# Side-chain recognition between a nanobody and an HNH domain-containing protein

The target is an HNH domain-containing protein from Bacteroidota, possibly represented here by just one domain.

Target sequence: MMTENQIEFLRLHIIEQENYENIAEMLAVDRSTLSAWYEELKEERLAIAAIRNLWGRKKIKMEFSDFYKWYNSQDRNCLYCEITENEIKELIDTGRLQTKRLATRGKKLELDRKQPDLEYDDFNNLALACYWCNNAKTDTFSEEEFFKVGKVFKDIWKQRLAENKI

Starting nanobody (VHH) sequence: QLQLVESGGGLVQPGGSLRLSCEASGFTFRFNDMGWYRQAPGKQRELVAYITSKGSTNYADSVKGRFTISRDNAKNTVYLQMNSLRPEDTAIYYCAKFYVLLGVRYVTYWGKGTPVTVSS

Folding the sequences together gives this model.
Amino acid sequence: MMTENQIEFLRLHIIEQENYENIAEMLAVDRSTLSAWYEELKEERLAIAAIRNLWGRKKIKMEFSDFYKWYNSQDRNCLYCEITENEIKELIDTGRLQTKRLATRGKKLELDRKQPDLEYDDFNNLALACYWCNNAKTDTFSEEEFFKVGKVFKDIWKQRLAENKI
Amino acid sequence: QLQLVESGGGLVQPGGSLRLSCEASGFTFRFNDMGWYRQAPGKQRELVAYITSKGSTNYADSVKGRFTISRDNAKNTVYLQMNSLRPEDTAIYYCAKFYVLLGVRYVTYWGKGTPVTVSS
């Protein structure tokens, strides 16, 4: 479990991109302590880095620090079919959901634009969607049309989750 | 420039009510968890309540059922409704802005505080 100073180090260093000298002064610790925390907190900083990579790949126009806050404030469920990342994991782990060619996609919710012809410049146009809803909707269907499709997916997931739930 | 400005404190009799307000500026309010802490003379600052960006609330045991935290994202304001006040609620009340990193919530900014005195 991280201390408050270790968490603030990650925020200052990874999110705000402050230099070690300033962080050491702010937290009243030696620079060698920051170096040790950097190595100790590798899993944690890589988790933040994954979100920065997403931000860069999608060419998000908002500042990274605001995108990070927005991303972490989102419920981890698909906008359309409401499946959660935990439910996806359960279906995969129990063999009730399989994909052959894209095993690296589908495990996590994906960033989706509600209006896909607009840029990534408005948080109100962003949502999380599961792989299946995102791929089925593409740029072909309106948000309103796709909520109808999403309800069918939701019913299918609910049925699969009810199988062998015990 | 980040600011948290508390108001609504004052003197009130036991059993009375007060509503504290905290107006925020200099950050994207709707993305941030907000809270109220209090500090009585000679004691450490303690959490009273917090409210997440999504509206979920949490209260200290000592205030459950008497205090209600709420937020208005359009006004960038967080509120603390304090009912059935007791002398032990006497303290300086501080608005707090949280940061959440990797599931850990911690205070990154404090308001100047607003004093509340509960006495006959």

All structures and outcomes described here are computed predictions, and none has been measured experimentally.

## 1. R30V and Y106D

Swapping in R30V and Y106D is predicted to leave the nanobody a far weaker binder of the target. In the starting design, which serves as the parent, R30 of CDR1 only grazes target F123 and N124. Y106 of CDR3 does more, lying against target I7 and E8 and forming hydrogen bonds to E8 and R11.

The candidate cannot be placed reliably on the target, so its contacts are unknown. Aspartate would remove the aromatic surface and bring a negative charge near target E8, a plausible cause of the loss, although R30V may contribute. Neither substitution is kept.

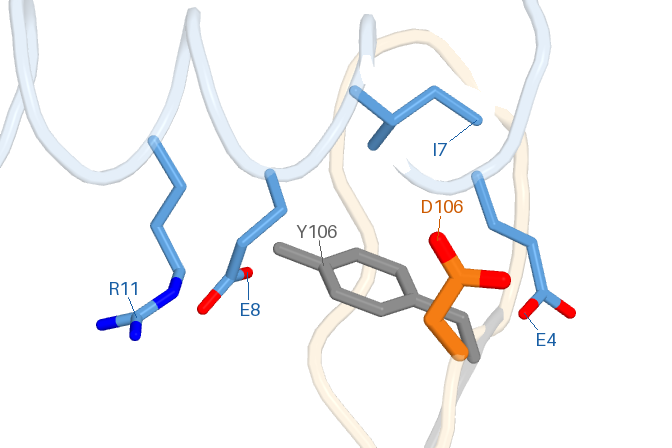
Y106D overlaid on the parent's pose, with the old side chain in gray, the new one in orange, and target E4, I7, E8 and R11 in blue. Only one of the repeated predictions is pictured each time, with dashes for its possible hydrogen bonds; only those that persist from model to model count as bonds in the text.

## 2. L101H and Y106I

Together, L101H and Y106I seem to diminish predicted affinity sharply. The parent's L101, in CDR3, nestles among target I7, L10, R11, I15, I48 and Y68, a largely nonpolar patch formed by helices.

No dependable pose emerges for the candidate. A polar histidine probably suits that patch poorly, and isoleucine at binder position 106 cannot reproduce the tyrosine's hydrogen bonding. The two effects cannot be separated, and the parent stays.

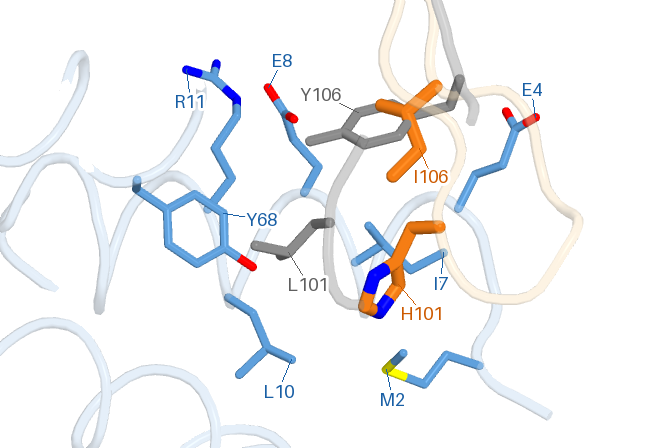
L101H and Y106I overlaid on the parent's pose, near target I7, E8, L10, R11 and Y68.

## 3. T28P, K54R and Y99K

The takeaway for T28P, K54R and Y99K is that modelled binding deteriorates severely. In the parent, T28 of CDR1 forms a hydrogen bond to target D66, K54 of CDR2 rests on target S73, and Y99 of CDR3 lies against target R11 and K69.

The candidate's placement is uncertain, but chemistry suggests two liabilities. Proline lacks threonine's hydrogen-bond donors, and lysine at position 99 would put a positive charge beside the target's arginine and lysine. K54R preserves charge, though its own effect is unknown. All three are discarded.

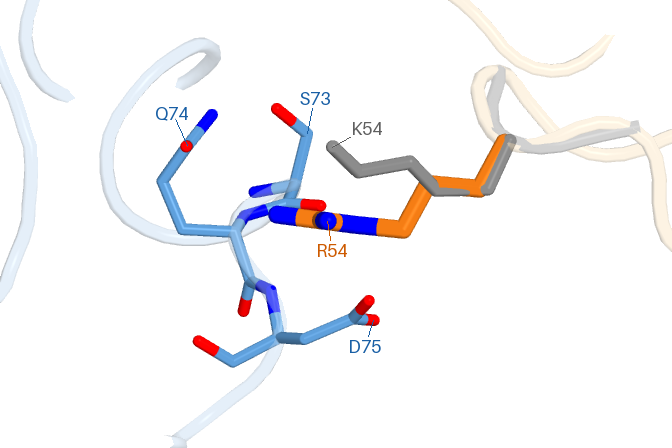
K54R superimposed on the parent's pose, beside target S73, Q74 and D75.

## 4. K54T

For K54T, computed affinity shows no real departure from the parent. The binder's lysine leans on target S73, whereas the shorter threonine scarcely reaches it. Giving up both that packing and a charge makes little difference, which suggests that position 54 contributes little here. The parent retains K54.

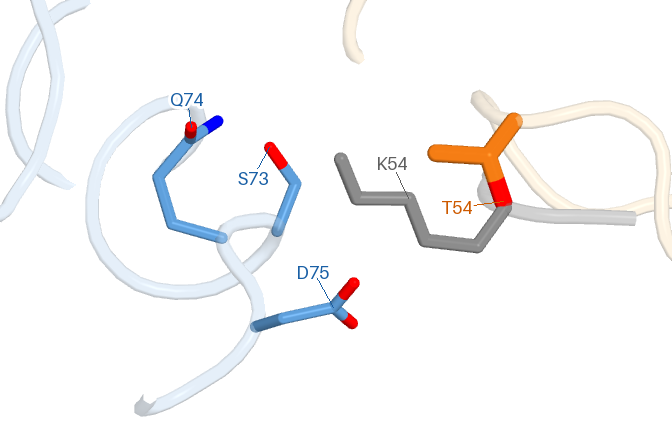
K54T beside target S73, Q74 and D75.

## 5. Y99I

Predicted binding strength for the Y99I candidate is far lower than for the parent. This single substitution removes the ring that lies against target R11 and K69, and no trustworthy pose remains.

A flat aromatic ring can pack along the long side chains of arginine and lysine and interact favorably with their charges. Isoleucine is shorter and branched near the backbone, so nonpolar character alone appears insufficient at this position. Y99 stays.

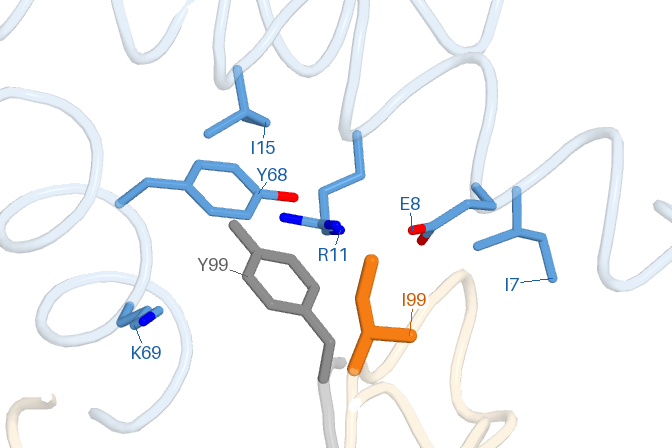
Y99I overlaid on the parent's pose, among target R11, I15, Y68 and K69.

## 6. V104L

Swapping in V104L is expected to make the nanobody a weaker binder. The parent's V104, in CDR3, sits against target I7. Leucine is also nonpolar, but it is longer and branches farther from the backbone, so it may fit less neatly or alter the loop's shape. Without a reliable pose for the candidate, the cause remains open. V104 is retained.

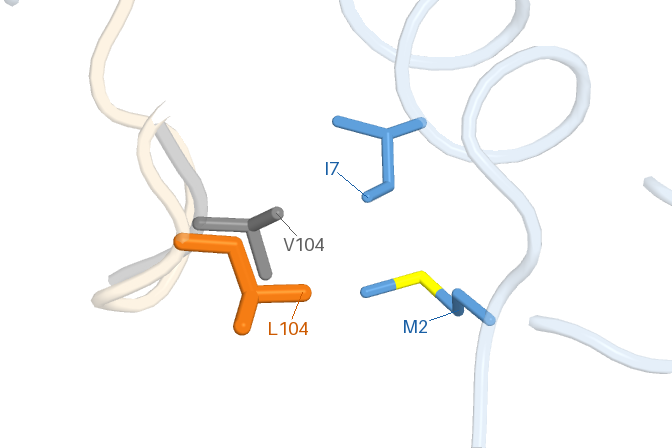
V104L near target M2 and I7.

## 7. R30Y, Y99H and L102V

The combination of R30Y, Y99H and L102V seems to diminish modelled affinity greatly. In the parent, R30 is peripheral, Y99 meets target R11 and K69, and L102 of CDR3 contacts target M2, E44 and I48.

The new contacts cannot be assigned with confidence. Histidine offers a smaller, more polar ring than tyrosine, and valine has less reach than leucine, so either could weaken the packing. An effect of R30Y cannot be excluded. The parent is unchanged.

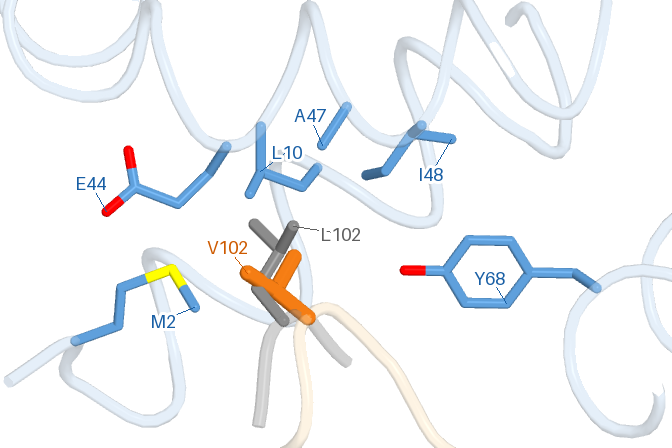
L102V near target M2, E44, A47 and I48.

## 8. Y99Q, L101W and L102M

With Y99Q, L101W and L102M, the prediction is that binding deteriorates markedly. These substitutions alter much of the CDR3 surface that covers the target's nonpolar patch and the adjoining K69, and the candidate has no well-defined pose.

Glutamine removes the ring at binder position 99, while tryptophan may be too bulky for the space L101 occupies between target I7, I48 and Y68. Methionine is chemically a milder change, but its share is unknown. None is carried forward.

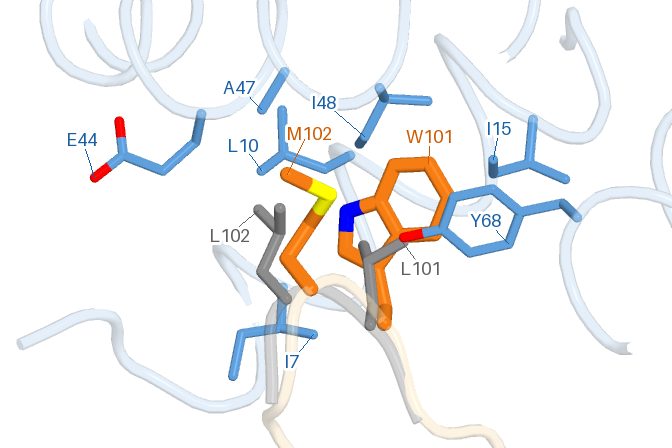
L101W and L102M superimposed on the parent's pose, among target I7, L10, E44, I48 and Y68.

## 9. N32A

For N32A, computed affinity shows a steep decline from the parent. N32 of CDR1 only brushes target K69, and the alanine candidate cannot be positioned reliably, so the contacts do not explain a loss this large. The polar side chain may support the loop's conformation or offer the nearby lysine a favorable environment. The parent keeps N32.

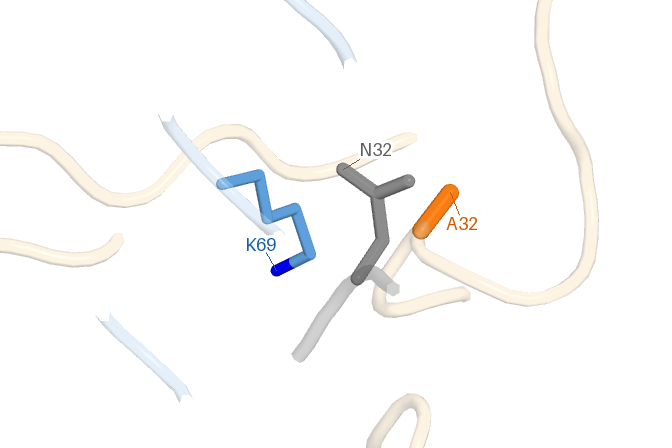
N32A beside target K69.

## 10. F31L

Predicted binding strength for the F31L candidate is higher than for the parent. F31 of CDR1 lies against target K69, W70 and F123. Leucine keeps those neighbors and adds target D66, while binder N32 gains a hydrogen bond to target K69.

The smaller side chain may let CDR1 settle more closely while still covering nonpolar surface. An aromatic ring appears unnecessary here, despite the aromatic neighbors. This candidate becomes the parent.

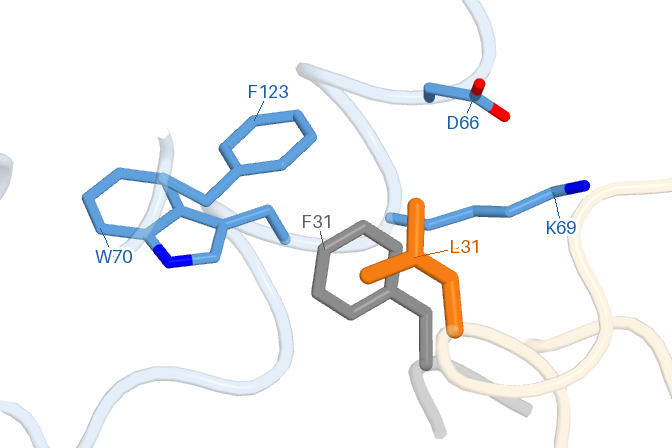
F31L among target D66, K69, W70 and F123.

## 11. N32D, Y99F and T108N

Swapping in N32D, Y99F and T108N is predicted to yield a stronger binder. At position 32, a salt bridge replaces the hydrogen bond to target K69. F99 keeps the ring's contacts with target R11 and K69 and adds I15 and Y68. In CDR3, N108 rests against target R11, where threonine only skimmed E8 and R11. Meanwhile, binder L101 loses its packing with target R11, and binder L102 with target M2.

Aspartate complements the lysine's charge, and a ring without a hydroxyl may sit more comfortably on the nonpolar patch. No one substitution can be credited, and all three join F31L in the new parent.

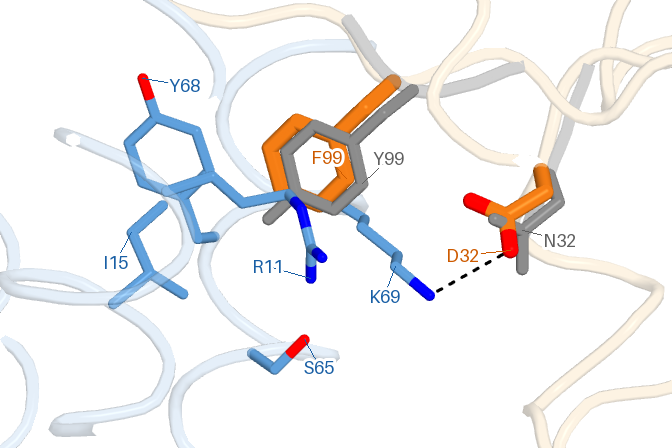
Y99F and N32D with target R11, I15, Y68 and K69.

## 12. L31E, K54S and L102W

Together, L31E, K54S and L102W seem to diminish predicted affinity drastically. In the current parent, L31 contacts target D66, K69 and F123, and K54 rests on target S73. Binder L102 lies against target E44 and I48, with a backbone hydrogen bond to target Y68.

No credible pose is found for the candidate. Glutamate could be repelled by target D66, and tryptophan could crowd the CDR3 site. K54S is a less likely cause, since threonine is tolerated there in candidate 4. The parent stands.

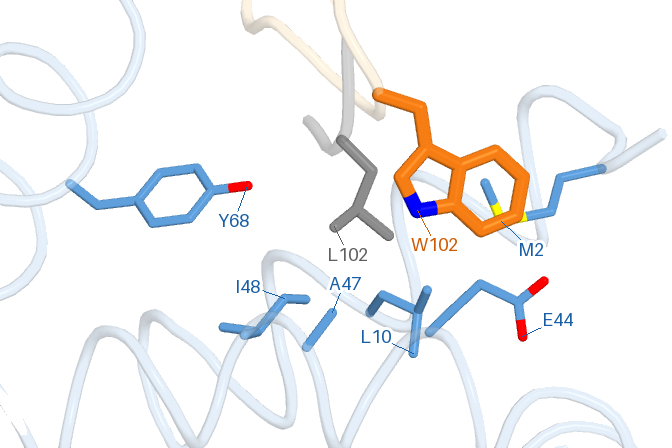
L102W overlaid on the parent's pose, near target E44, A47, I48 and Y68.

## 13. L102H and N108W

The takeaway for L102H and N108W is that modelled binding deteriorates greatly. H102 meets target A47 in place of leucine's contacts with E44, I48 and Y68. W108 stays against target R11 and adds a hydrogen bond to target E8.

The nanobody also moves. Its F99 trades target R11 and K69 for I7, its L101 leaves target I7, and its V100 gains packing with target N72 and a backbone hydrogen bond to target Y68. The new contacts apparently fail to compensate, perhaps because the bulkier side chains fit poorly, but the contacts do not single out a cause. Neither substitution is kept.

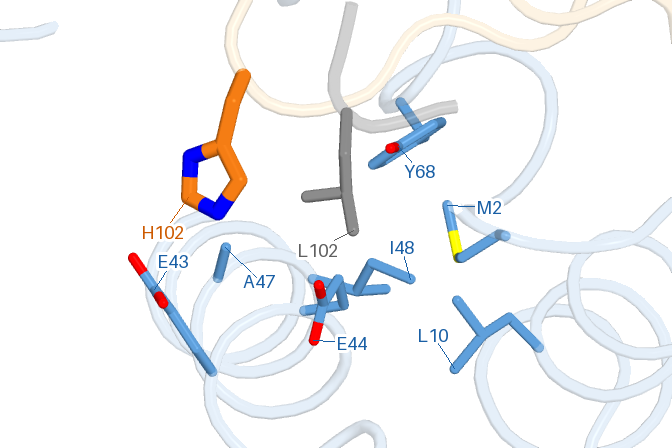
L102H near target E44, A47, I48 and Y68.

## 14. L101F

For L101F, computed affinity falls far below that of the parent. Leucine sits among target I7, L10, I15, I48 and Y68. Phenylalanine retains I7 and I48 but exchanges the others for M2 and E44. Binder L102 also loses its packing with target I48 and its backbone hydrogen bond to target Y68, and binder Y106 no longer packs against target E8.

The larger, rigid ring seems unable to take leucine's place and appears to disturb its neighbors. L101 stays.

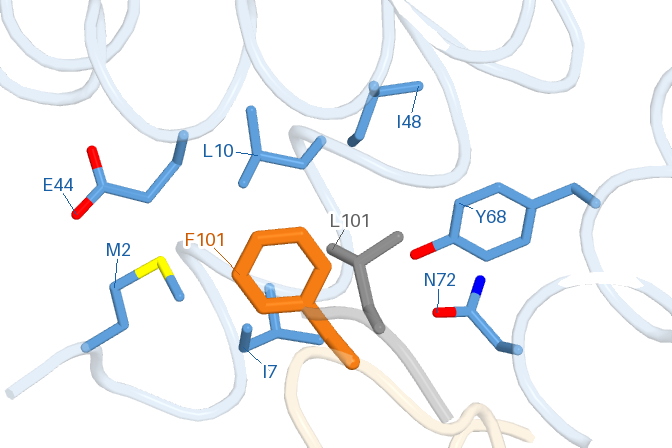
L101F among target M2, I7, L10, E44, I48 and Y68.

## 15. V100I and L102S

Predicted binding strength for the candidate with V100I and L102S is higher than for the parent. V100 of CDR3 hardly reaches target Y68, whereas I100 makes a backbone hydrogen bond to it and rests on target N72. S102 gives up leucine's packing and backbone hydrogen bond, and only grazes target A47.

The nanobody shifts on the target. Its L101 leaves target I7 and gains M2 and E44, its F99 gains target I7 and releases K69, and its K54 comes away from target S73. Several of these changes also occur in candidate 13, so the shift alone does not explain the gain. A small serine and a larger isoleucine may suit this arrangement better, although their contributions are not separated. Both are kept.

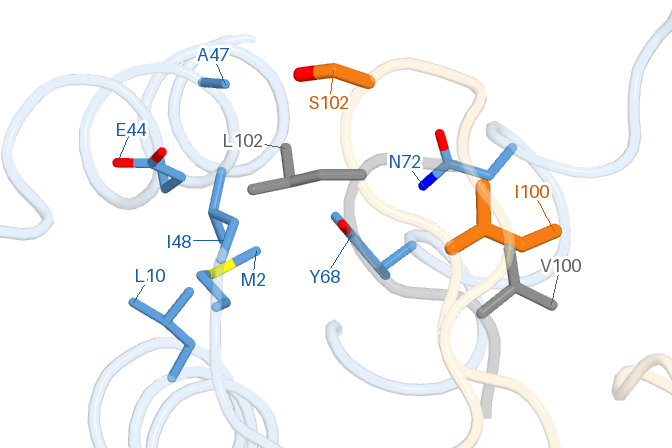
L102S and V100I near target E44, A47, I48, Y68 and N72.

## The final design and what the predictions favor

Candidate 15 is the best design overall. It carries F31L, N32D, Y99F, V100I, L102S and T108N, is predicted to bind far better than the starting nanobody, and has a confidently modelled interface.

Final sequence: QLQLVESGGGLVQPGGSLRLSCEASGFTFRLDDMGWYRQAPGKQRELVAYITSKGSTNYADSVKGRFTISRDNAKNTVYLQMNSLRPEDTAIYYCAKFFILSGVRYVNYWGKGTPVTVSS

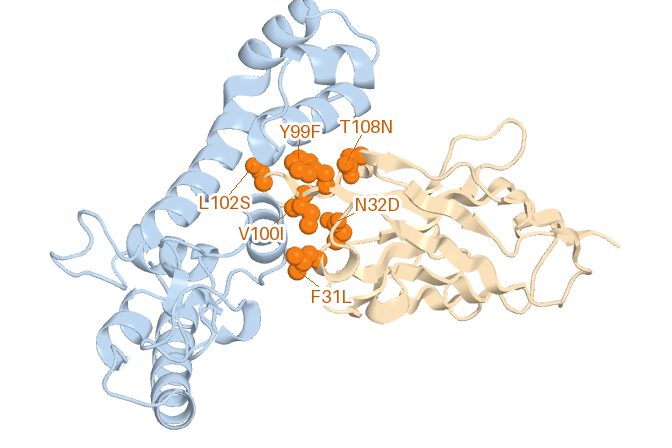
The whole final complex, with the target in pale blue, the binder in pale orange, and side chains that differ from the start as orange spheres.

In CDR3, the predictions favor nonpolar side chains of particular shapes. Position 99 does best with a six-membered aromatic ring, and the final F99 covers target I7, R11, I15 and Y68. Position 101 favors leucine, which ends up against target M2, E44 and I48. Isoleucine at 100, with its backbone bonded to target Y68, is favored in combination with serine at 102. Valine is preferred to leucine at 104. Binder Y106 remains against target M2 and I7, although its replacements are tested only alongside other substitutions.

In CDR1, the favored arrangement places leucine at 31 against target D66 and K69, aspartate at 32 in a salt bridge with K69, and threonine at 28 in a hydrogen bond with D66. Elsewhere, binder N108 and framework W110 form hydrogen bonds to target E8 and E4, respectively. Position 54 appears to matter little. Binder K97 remains close to the like charge of target K69, with an untested effect.

The predictions argue most directly against isoleucine at 99, phenylalanine at 101 and alanine at 32. Combined substitutions also suggest, less certainly, avoiding large rings at 102 and charges that face like charges on the target, such as acids at 31 or 106 and lysine at 99.